# Designing a minibinder against the molybdopterin synthase sulfur carrier subunit

The target is the molybdopterin synthase sulfur carrier subunit from Chlorobiales.

Target sequence: MVKVTVKFFAVGRDITGSDELMLELPEGTTAGEVLIQVKQRYPAFEKVAALLVAVNLDYADTATVLYDGDELAVIPPVSGG

Starting binder, the first template: DDEEDAIKVLKQMIKDPDFTKIITKILKSMIKDLINPKKKSPEEIISLYSELLSDYIAYVAKKLLEALRAKRQ

Folding the sequences together gives this model.
Amino acid sequence: MVKVTVKFFAVGRDITGSDELMLELPEGTTAGEVLIQVKQRYPAFEKVAALLVAVNLDYADTATVLYDGDELAVIPPVSGG
Amino acid sequence: DDEEDAIKVLKQMIKDPDFTKIITKILKSMIKDLINPKKKSPEEIISLYSELLSDYIAYVAKKLLEALRAKRQ
Repeated sequence: MVKVTVKFFAVGRDITGSDELMLELPEGTTAGEVLIQVKQRYPAFEKVAALLVAVNLDYADTATVLYDGDELAVIPPVSGG
Repeated sequence: DDEEDAIKVLKQMIKDPDFTKIITKILKSMIKDLINPKKKSPEEIISLYSELLSDYIAYVAKKLLEALRAKRQ
């Protein structure tokens, strides 16, 4: 299991009610899989057509594998797609 | 000192291609929405993107400042 902090901004913070979530995830979990889990828990994210992700301040894509201690920033441009 | 640290963090942010890429993508999205606002007013669009930009920029600046001071201290 790896521990990842998911960081929320602006509308994402309003949707979740928090600046962040700590998740315990299987080894090999990707940023895209975390986004799926987040959208399942907070369906309001489905209205945000394109989420940007960064891992430890580095721009990332959905295929990026997450490691223990990683910080995943979920950045929601407000426009629908 | 505080001013030196702020300048170092700013220089690091400006030259960081990942930070620049993310900011560019946010600004591009804002401009696209101003061009085709659908149901939102221009004021509403600017307000939502201002919140996103300020939140993200502050997050990056804070993380970089903390890292800078941890290395020095």

Every structure and every change in binding described here is a computational model's prediction, not an observation.

## Helix 3 against F9, I75 and L57

Round 1 tested Y56M. Y56 sits on the binder's helix 3, where its ring packed against the target's F9 and I75. Predicted binding was far weaker with methionine, and the template stayed as it was. The model no longer settled on a binding pose, so there are no new contacts to read. Methionine is flexible and has no aromatic ring, which may make it a poor substitute beside F9.

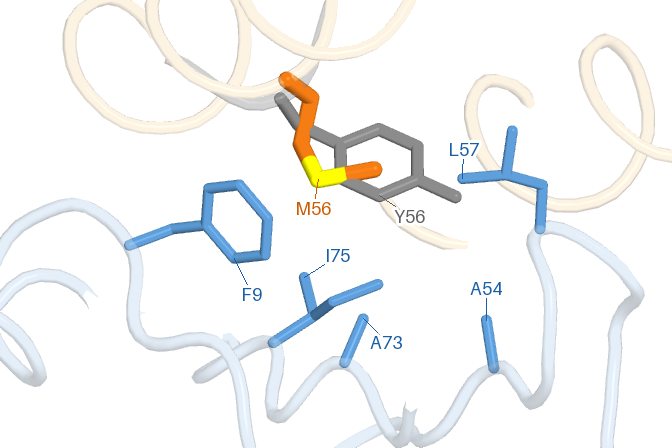
Y56M near the target's F9 and I75, with the old side chain in gray, the new one in orange and the target's residues in blue. The close-ups each come from a single predicted structure, whose polar contacts are dashed; a bond that most other predictions lack is treated as absent in the text.

Round 2 combined K25Y, L52V and Y56L. K25, on helix 2, lay against the target's L52 and Y59. The binder's own L52, on helix 3, packed on A10, I75 and P76, while Y56 again covered F9 and I75. The triple mutant underperformed the template by a wide margin in silico and was not kept. Its placement on the target was too uncertain to give contacts. Two of the mutations shortened or flattened greasy contacts on helix 3, a plausible cause, but the three effects cannot be separated.

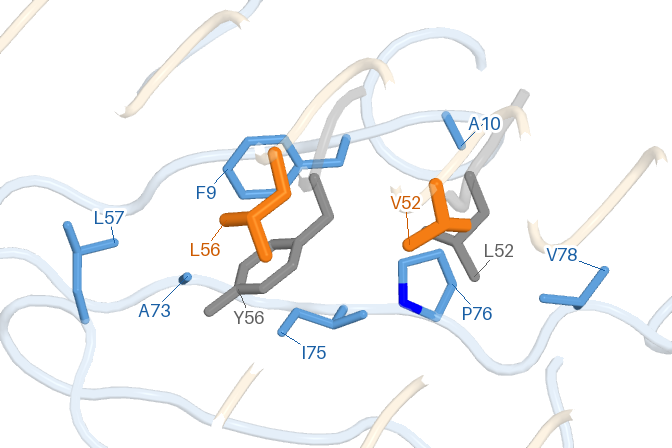
L52V and Y56L on the binder, near the target's F9, A10, I75 and P76.

Round 3 brought together K21L, Y59Q and L64F. K21, on helix 2, packed on the target's Y59. The binder's Y59, on helix 3, touched K7, F9, L57 and E71 and hydrogen-bonded to E71. L64, further along the same helix, rested on L57. The modelled interaction became much weaker, leaving the template unchanged, and no dependable pose emerged. Glutamine can still form hydrogen bonds but lacks tyrosine's ring, so lost aromatic packing may have contributed. The other two mutations could also be responsible.

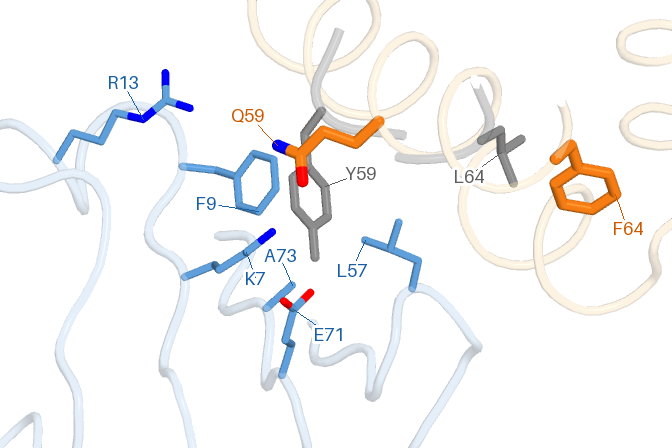
Y59Q and L64F on the binder, near the target's K7, F9, L57 and E71.

## The P77–V78 loop and helix 1

Round 4 changed one residue, Y49A. Y49, on helix 3, packed against P77 and V78 in a target loop. Alanine was predicted to weaken binding severely, so tyrosine was retained. With the bound arrangement now unclear, no replacement contacts can be described. The likely reason is size: alanine is too small to fill the space of a tyrosine ring.

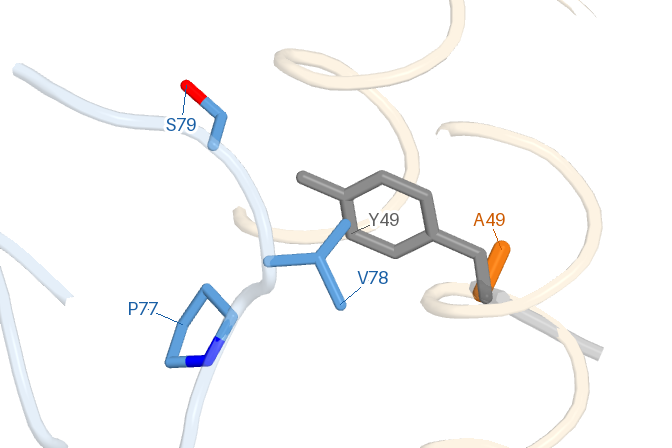
Y49A laid onto the earlier design's pose, near the target's P77, V78 and S79.

Round 5 moved to helix 1 with E4K. E4 had no lasting contact with the target. Predicted affinity was essentially unchanged, and the mutation was not carried forward. K4 made no steady contact either. Even a full reversal of charge probably matters little at a position this detached from the interface.

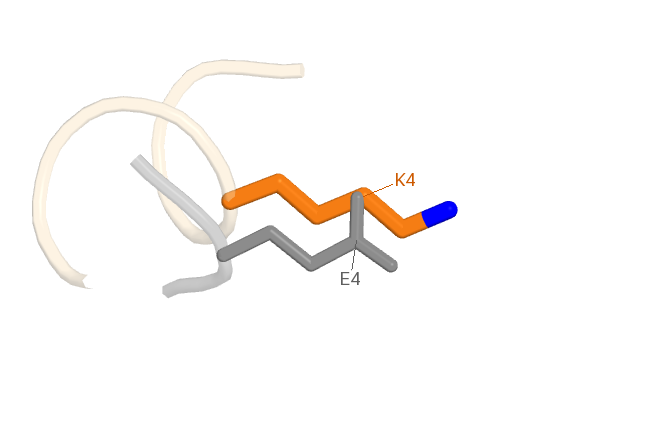
E4K on helix 1 of the binder, with no target residue close enough to be drawn.

## Helix 3 beside R13, and helix 2 beside D58

Round 6 joined Y49M, L52M and D55L, all on helix 3. Y49 packed on P77 and V78, and the binder's L52 on A10, I75 and P76. D55 touched F9, hydrogen-bonded to the backbone of A10 and formed a salt bridge with the target's R13. The combination was expected to reduce affinity sharply, and none of it was adopted. The model gave no trustworthy pose. Leucine cannot pair with R13's charge, so D55L is a reasonable suspect, though this round does not isolate it.

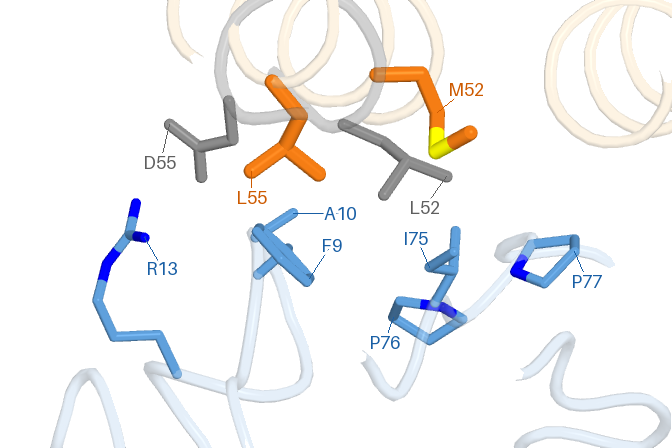
L52M and D55L laid onto the earlier design's pose, near the target's F9, A10, R13 and I75.

Round 7 tried D18A on helix 2. D18 packed on the target's D58 and Y59 and hydrogen-bonded to the backbone of Y59, but its negative charge also sat close to that of D58. Alanine was predicted to weaken binding, by a clear but not drastic amount, and the template stood. A18 still packed on D58 and Y59, without the hydrogen bond. Elsewhere, E51 gained a salt bridge with R13, while the binder's L52 lost its contact with I75. Losing the polar contact may have cost more than removing the like charge gained.

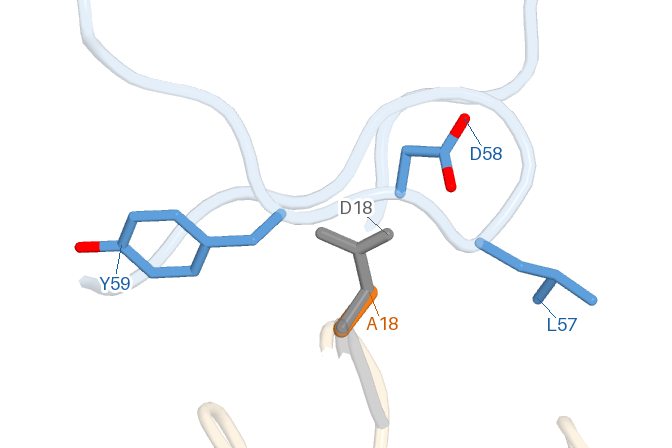
D18A on helix 2, near the target's L57, D58 and Y59.

## Y49 and Y59 one at a time

Round 8 isolated Y49M, one of the mutations from round 6. The tyrosine being replaced packed on P77 and V78. On its own, methionine still made predicted binding far weaker, and Y49 remained. No reliable pose was available for comparison. Methionine is much larger than alanine, yet both failed in the model, which suggests that this spot needs more than greasy bulk, perhaps an aromatic ring.

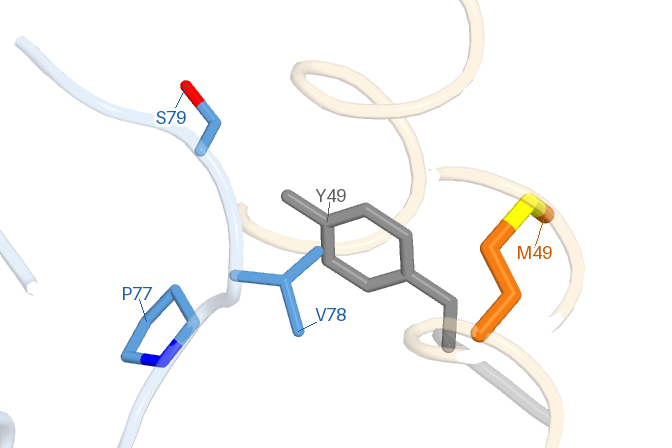
Y49M laid onto the earlier design's pose, near the target's P77, V78 and S79.

Round 9 introduced Y59G. The binder's Y59 packed on K7, F9, L57 and E71 and hydrogen-bonded to E71. Glycine greatly underperformed the template in silico and was dropped, with the binding mode left unresolved. Having no side chain, glycine can supply neither the packing nor the side-chain hydrogen bond, which probably explains much of the loss.

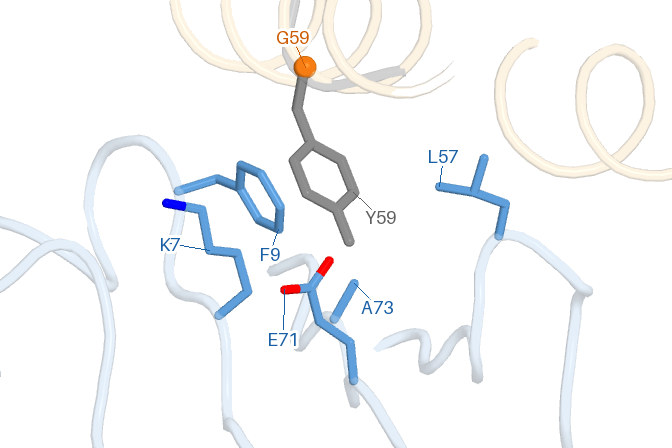
Y59G laid onto the earlier design's pose, near the target's K7, F9, L57 and E71.

## Position 51, between R13 and D14

Round 10 reversed a charge with E51R. E51, on helix 3, packed on A10 and lay close to the target's D14, which is also negative. Arginine was predicted to strengthen binding, and R51 became part of the template. It kept the packing on A10, added a hydrogen bond to that residue's backbone and formed a salt bridge with D14. It also came near the positively charged R13. The likely gain is the exchange of a repulsion for an attraction at D14, apparently worth more than the new crowding with R13.

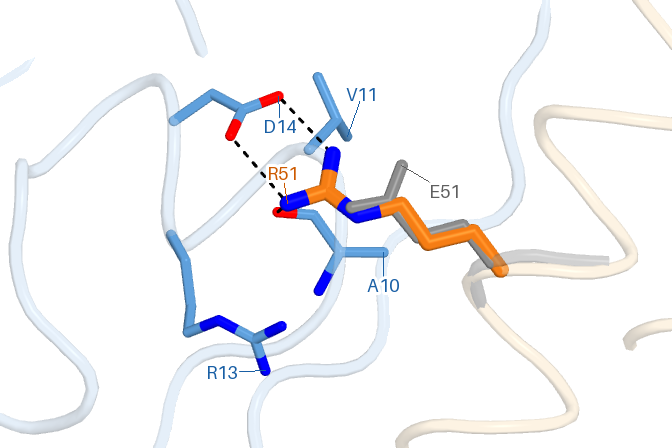
E51R on helix 3, near the target's A10, R13 and D14.

## The D58–Y59 loop and the end of helix 3

Round 11 returned to position 18 with D18S. As before, D18 packed on D58 and Y59, hydrogen-bonded to the backbone of Y59 and sat near D58's like charge. Predicted binding barely moved, so the template kept D18. Serine preserved both the packing and the hydrogen bond while removing the charge. Together with the weaker alanine variant, this suggests that a small polar group is useful here and that the charge itself matters little.

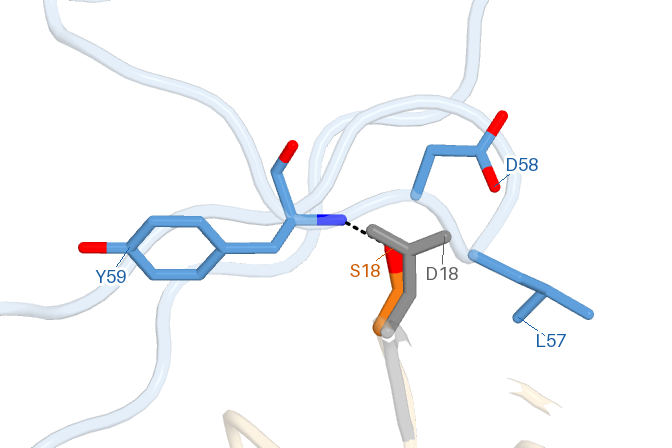
D18S on helix 2, near the target's L57, D58 and Y59.

Round 12 repeated D18S and added K63R and A67R. K63, on helix 3, packed on L57 and formed a salt bridge with E71; A67, a turn further along, had no steady contact. The trio outperformed the template in silico, and all three mutations were carried forward alongside R51. S18 behaved as in the previous round. R63 kept the contacts with L57 and E71, though it now lay near K7's like charge. R67 packed on L57 and hydrogen-bonded to the backbone of N56, and the binder's Y59 also reached A73. Because D18S alone had changed little, the gain probably depends on one or both arginines, but their shares are unknown.

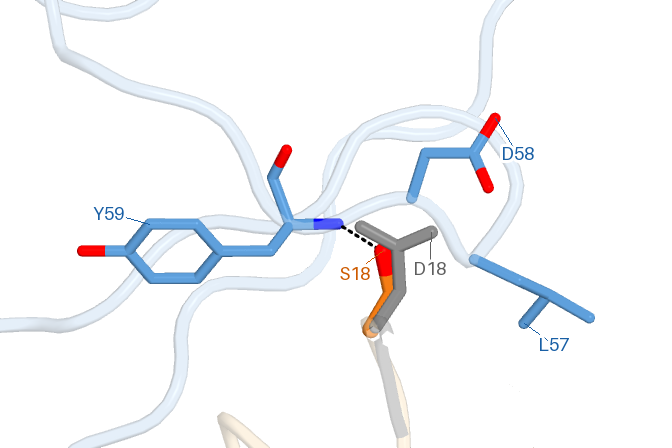
D18S on helix 2, shown with the target's L57, D58 and Y59.

## Both helices across the whole interface

Round 13 combined Y49W, R51I and R67Q. In this template, Y49 packed on P77 and V78 and also hydrogen-bonded to the backbone of V78. R51 held A10 and D14, and R67 held N56 and L57. Predicted affinity fell steeply, and the template was left alone. No confident arrangement remained. Isoleucine cannot form the salt bridge with D14, a likely contributor, but tryptophan's effect at position 49 cannot be judged from this mixture.

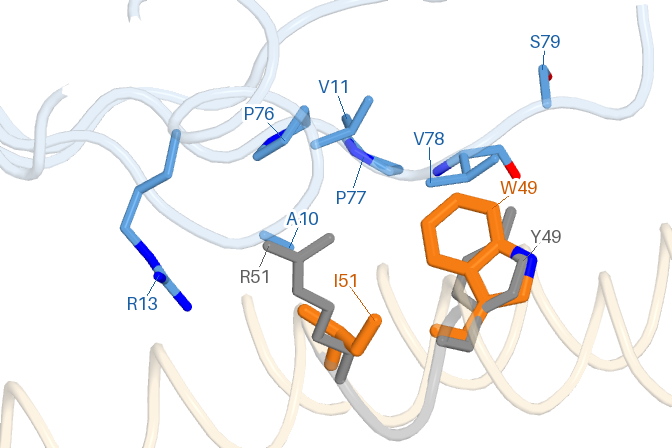
Y49W and R51I laid onto the earlier design's pose, near the target's A10, R13, D14, P77 and V78.

Round 14 tested S18T, S29W and K38R. S18 packed on D58 and Y59, with its hydrogen bond to the latter's backbone. S29, on helix 2, only brushed P77 and V78, and K38, in a binder loop, just reached G81. The modelled interaction was weaker, and the mutations were not retained. T18 kept all of serine's contacts, W29 packed on the target's L52, P76 and P77, and R38 had no lasting contact. The contacts do not explain the drop, since the bulky tryptophan appeared to gain surface.

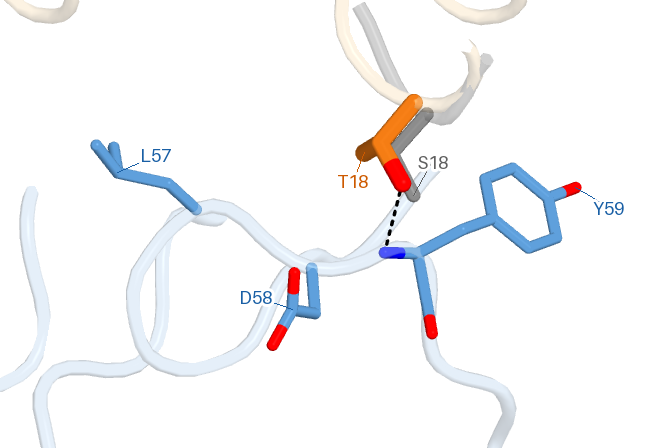
S18T on helix 2, near the target's L57, D58 and Y59.

Round 15 made the single mutation K25L. K25 packed on the target's L52 and Y59. Leucine was predicted to bind about as well as lysine, so K25 stayed. L25 touched the same two residues. The lysine's charge therefore seems to contribute little, with the greasy part of either side chain probably doing the work.

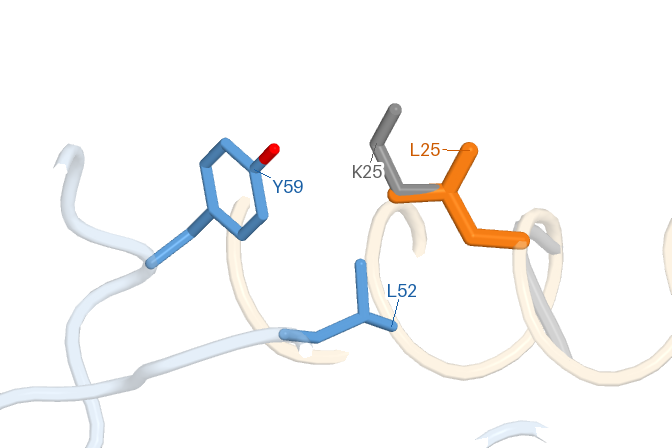
K25L on helix 2, near the target's L52 and Y59.

Round 16 joined R51Y, L52K and R63Y on helix 3. R51 contacted A10 and D14, the binder's L52 packed on A10, I75 and P76, and R63 paired with E71 while covering L57. The result was a large predicted loss of binding, and the template did not change. The model found no convincing pose. The set removes two positive charges that faced acidic residues and places a new one in a greasy patch; any of these could be to blame.

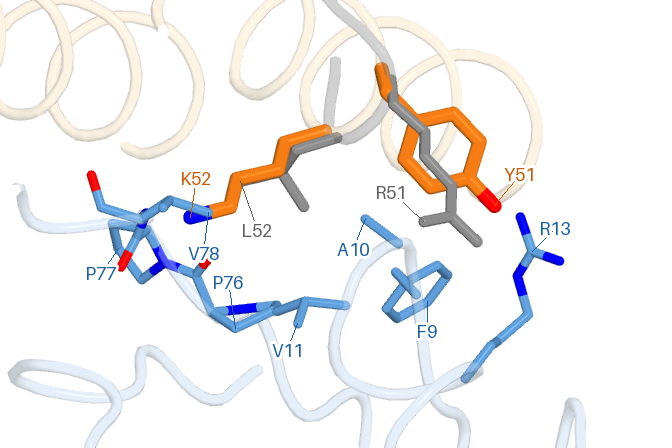
R51Y and L52K laid onto the earlier design's pose, near the target's A10, R13, D14-side loop and P76.

Round 17 put together S18A, D33Q and R67L. S18 packed on D58 and Y59 and hydrogen-bonded to Y59's backbone, D33 packed on S79, and R67 reached N56 and L57. This variant was expected to bind far more weakly and was set aside. A18 kept its packing but lost the hydrogen bond. Q33 still touched S79 and gained a hydrogen bond to the backbone of V78, whereas L67 had no steady contact. The binder's Y59 also lost A73, and R63 moved away from K7. Lost polar contacts at positions 18 and 67 may account for part of the fall.

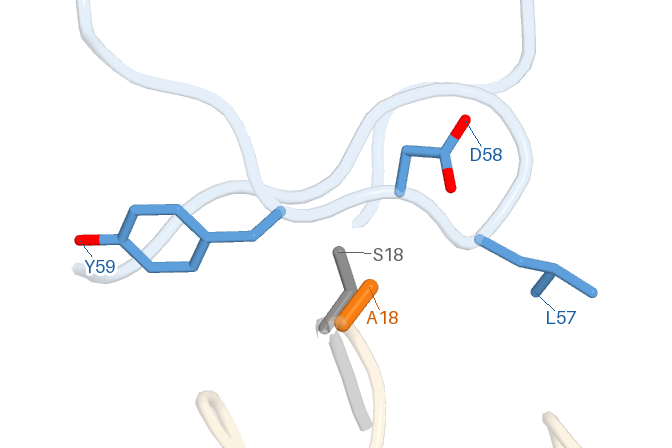
S18A on helix 2, near the target's L57, D58 and Y59.

Round 18 combined K25D, L52Y and Y59H. K25 packed on the target's L52 and Y59; the binder's L52 on A10, I75 and P76; and its Y59 on K7, F9, L57, E71 and A73, with a hydrogen bond to E71. Predicted binding was much weaker, and the template held. D25 kept only L52. Y52 lost I75 but reached F9, V11 and V78 and hydrogen-bonded to the backbone of P76. H59 kept K7, F9 and the bond to E71, but not L57 or A73. R51 also lost its hydrogen bond to A10. The smaller ring at position 59 may have given up useful packing, though the cause cannot be pinned to one mutation.

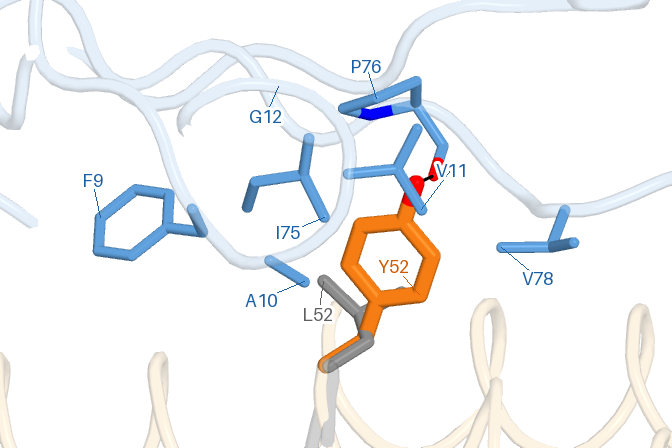
L52Y on helix 3, near the target's F9, A10, V11, I75 and P76.

## The best design and what this target wants

The best predicted design is the template from round 12, which carries D18S, E51R, K63R and A67R.

Best design: DDEEDAIKVLKQMIKDPSFTKIITKILKSMIKDLINPKKKSPEEIISLYSRLLSDYIAYVAKRLLERLRAKRQ

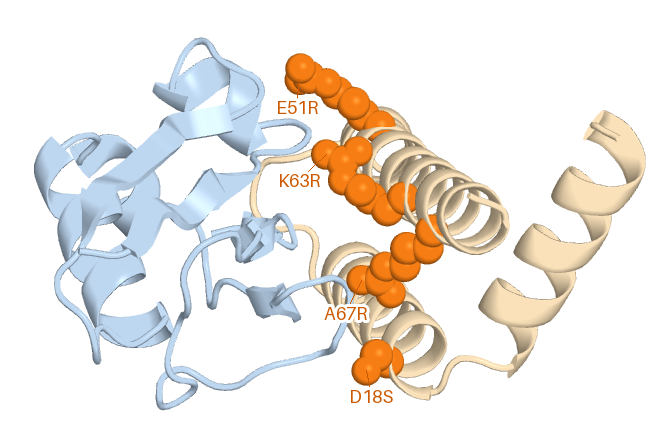
The whole complex, with the target in pale blue, the binder in pale orange and the side chains that differ from the start as orange spheres.

The predictions favor keeping helix 3 as the core of the interface. Position 49 wants tyrosine against P77 and V78: alanine and methionine each failed alone, while tryptophan was tried only in company. Tyrosine is also favored at 59, where glycine failed alone and glutamine and histidine failed in combinations. At 56, methionine was a poor replacement for tyrosine, and leucine fared badly in a group. Leucine at 52 and aspartate at 55 look worth keeping, but neither was tested by itself.

Charge should match the target locally. Arginine at 51 suits D14, and a positive residue at 63 suits E71. Arginine at 67 offers reach toward N56 and L57, though its separate value is unproven.

On helix 2, position 18 favors a small side chain that can hydrogen-bond to Y59's backbone; serine and aspartate were about equal, and alanine was worse. Position 25 accepts lysine or leucine. The main things to avoid are shrinking the tyrosines, removing the charges that face D14 and E71, and assuming that extra contacts, such as those of W29, will mean tighter predicted binding.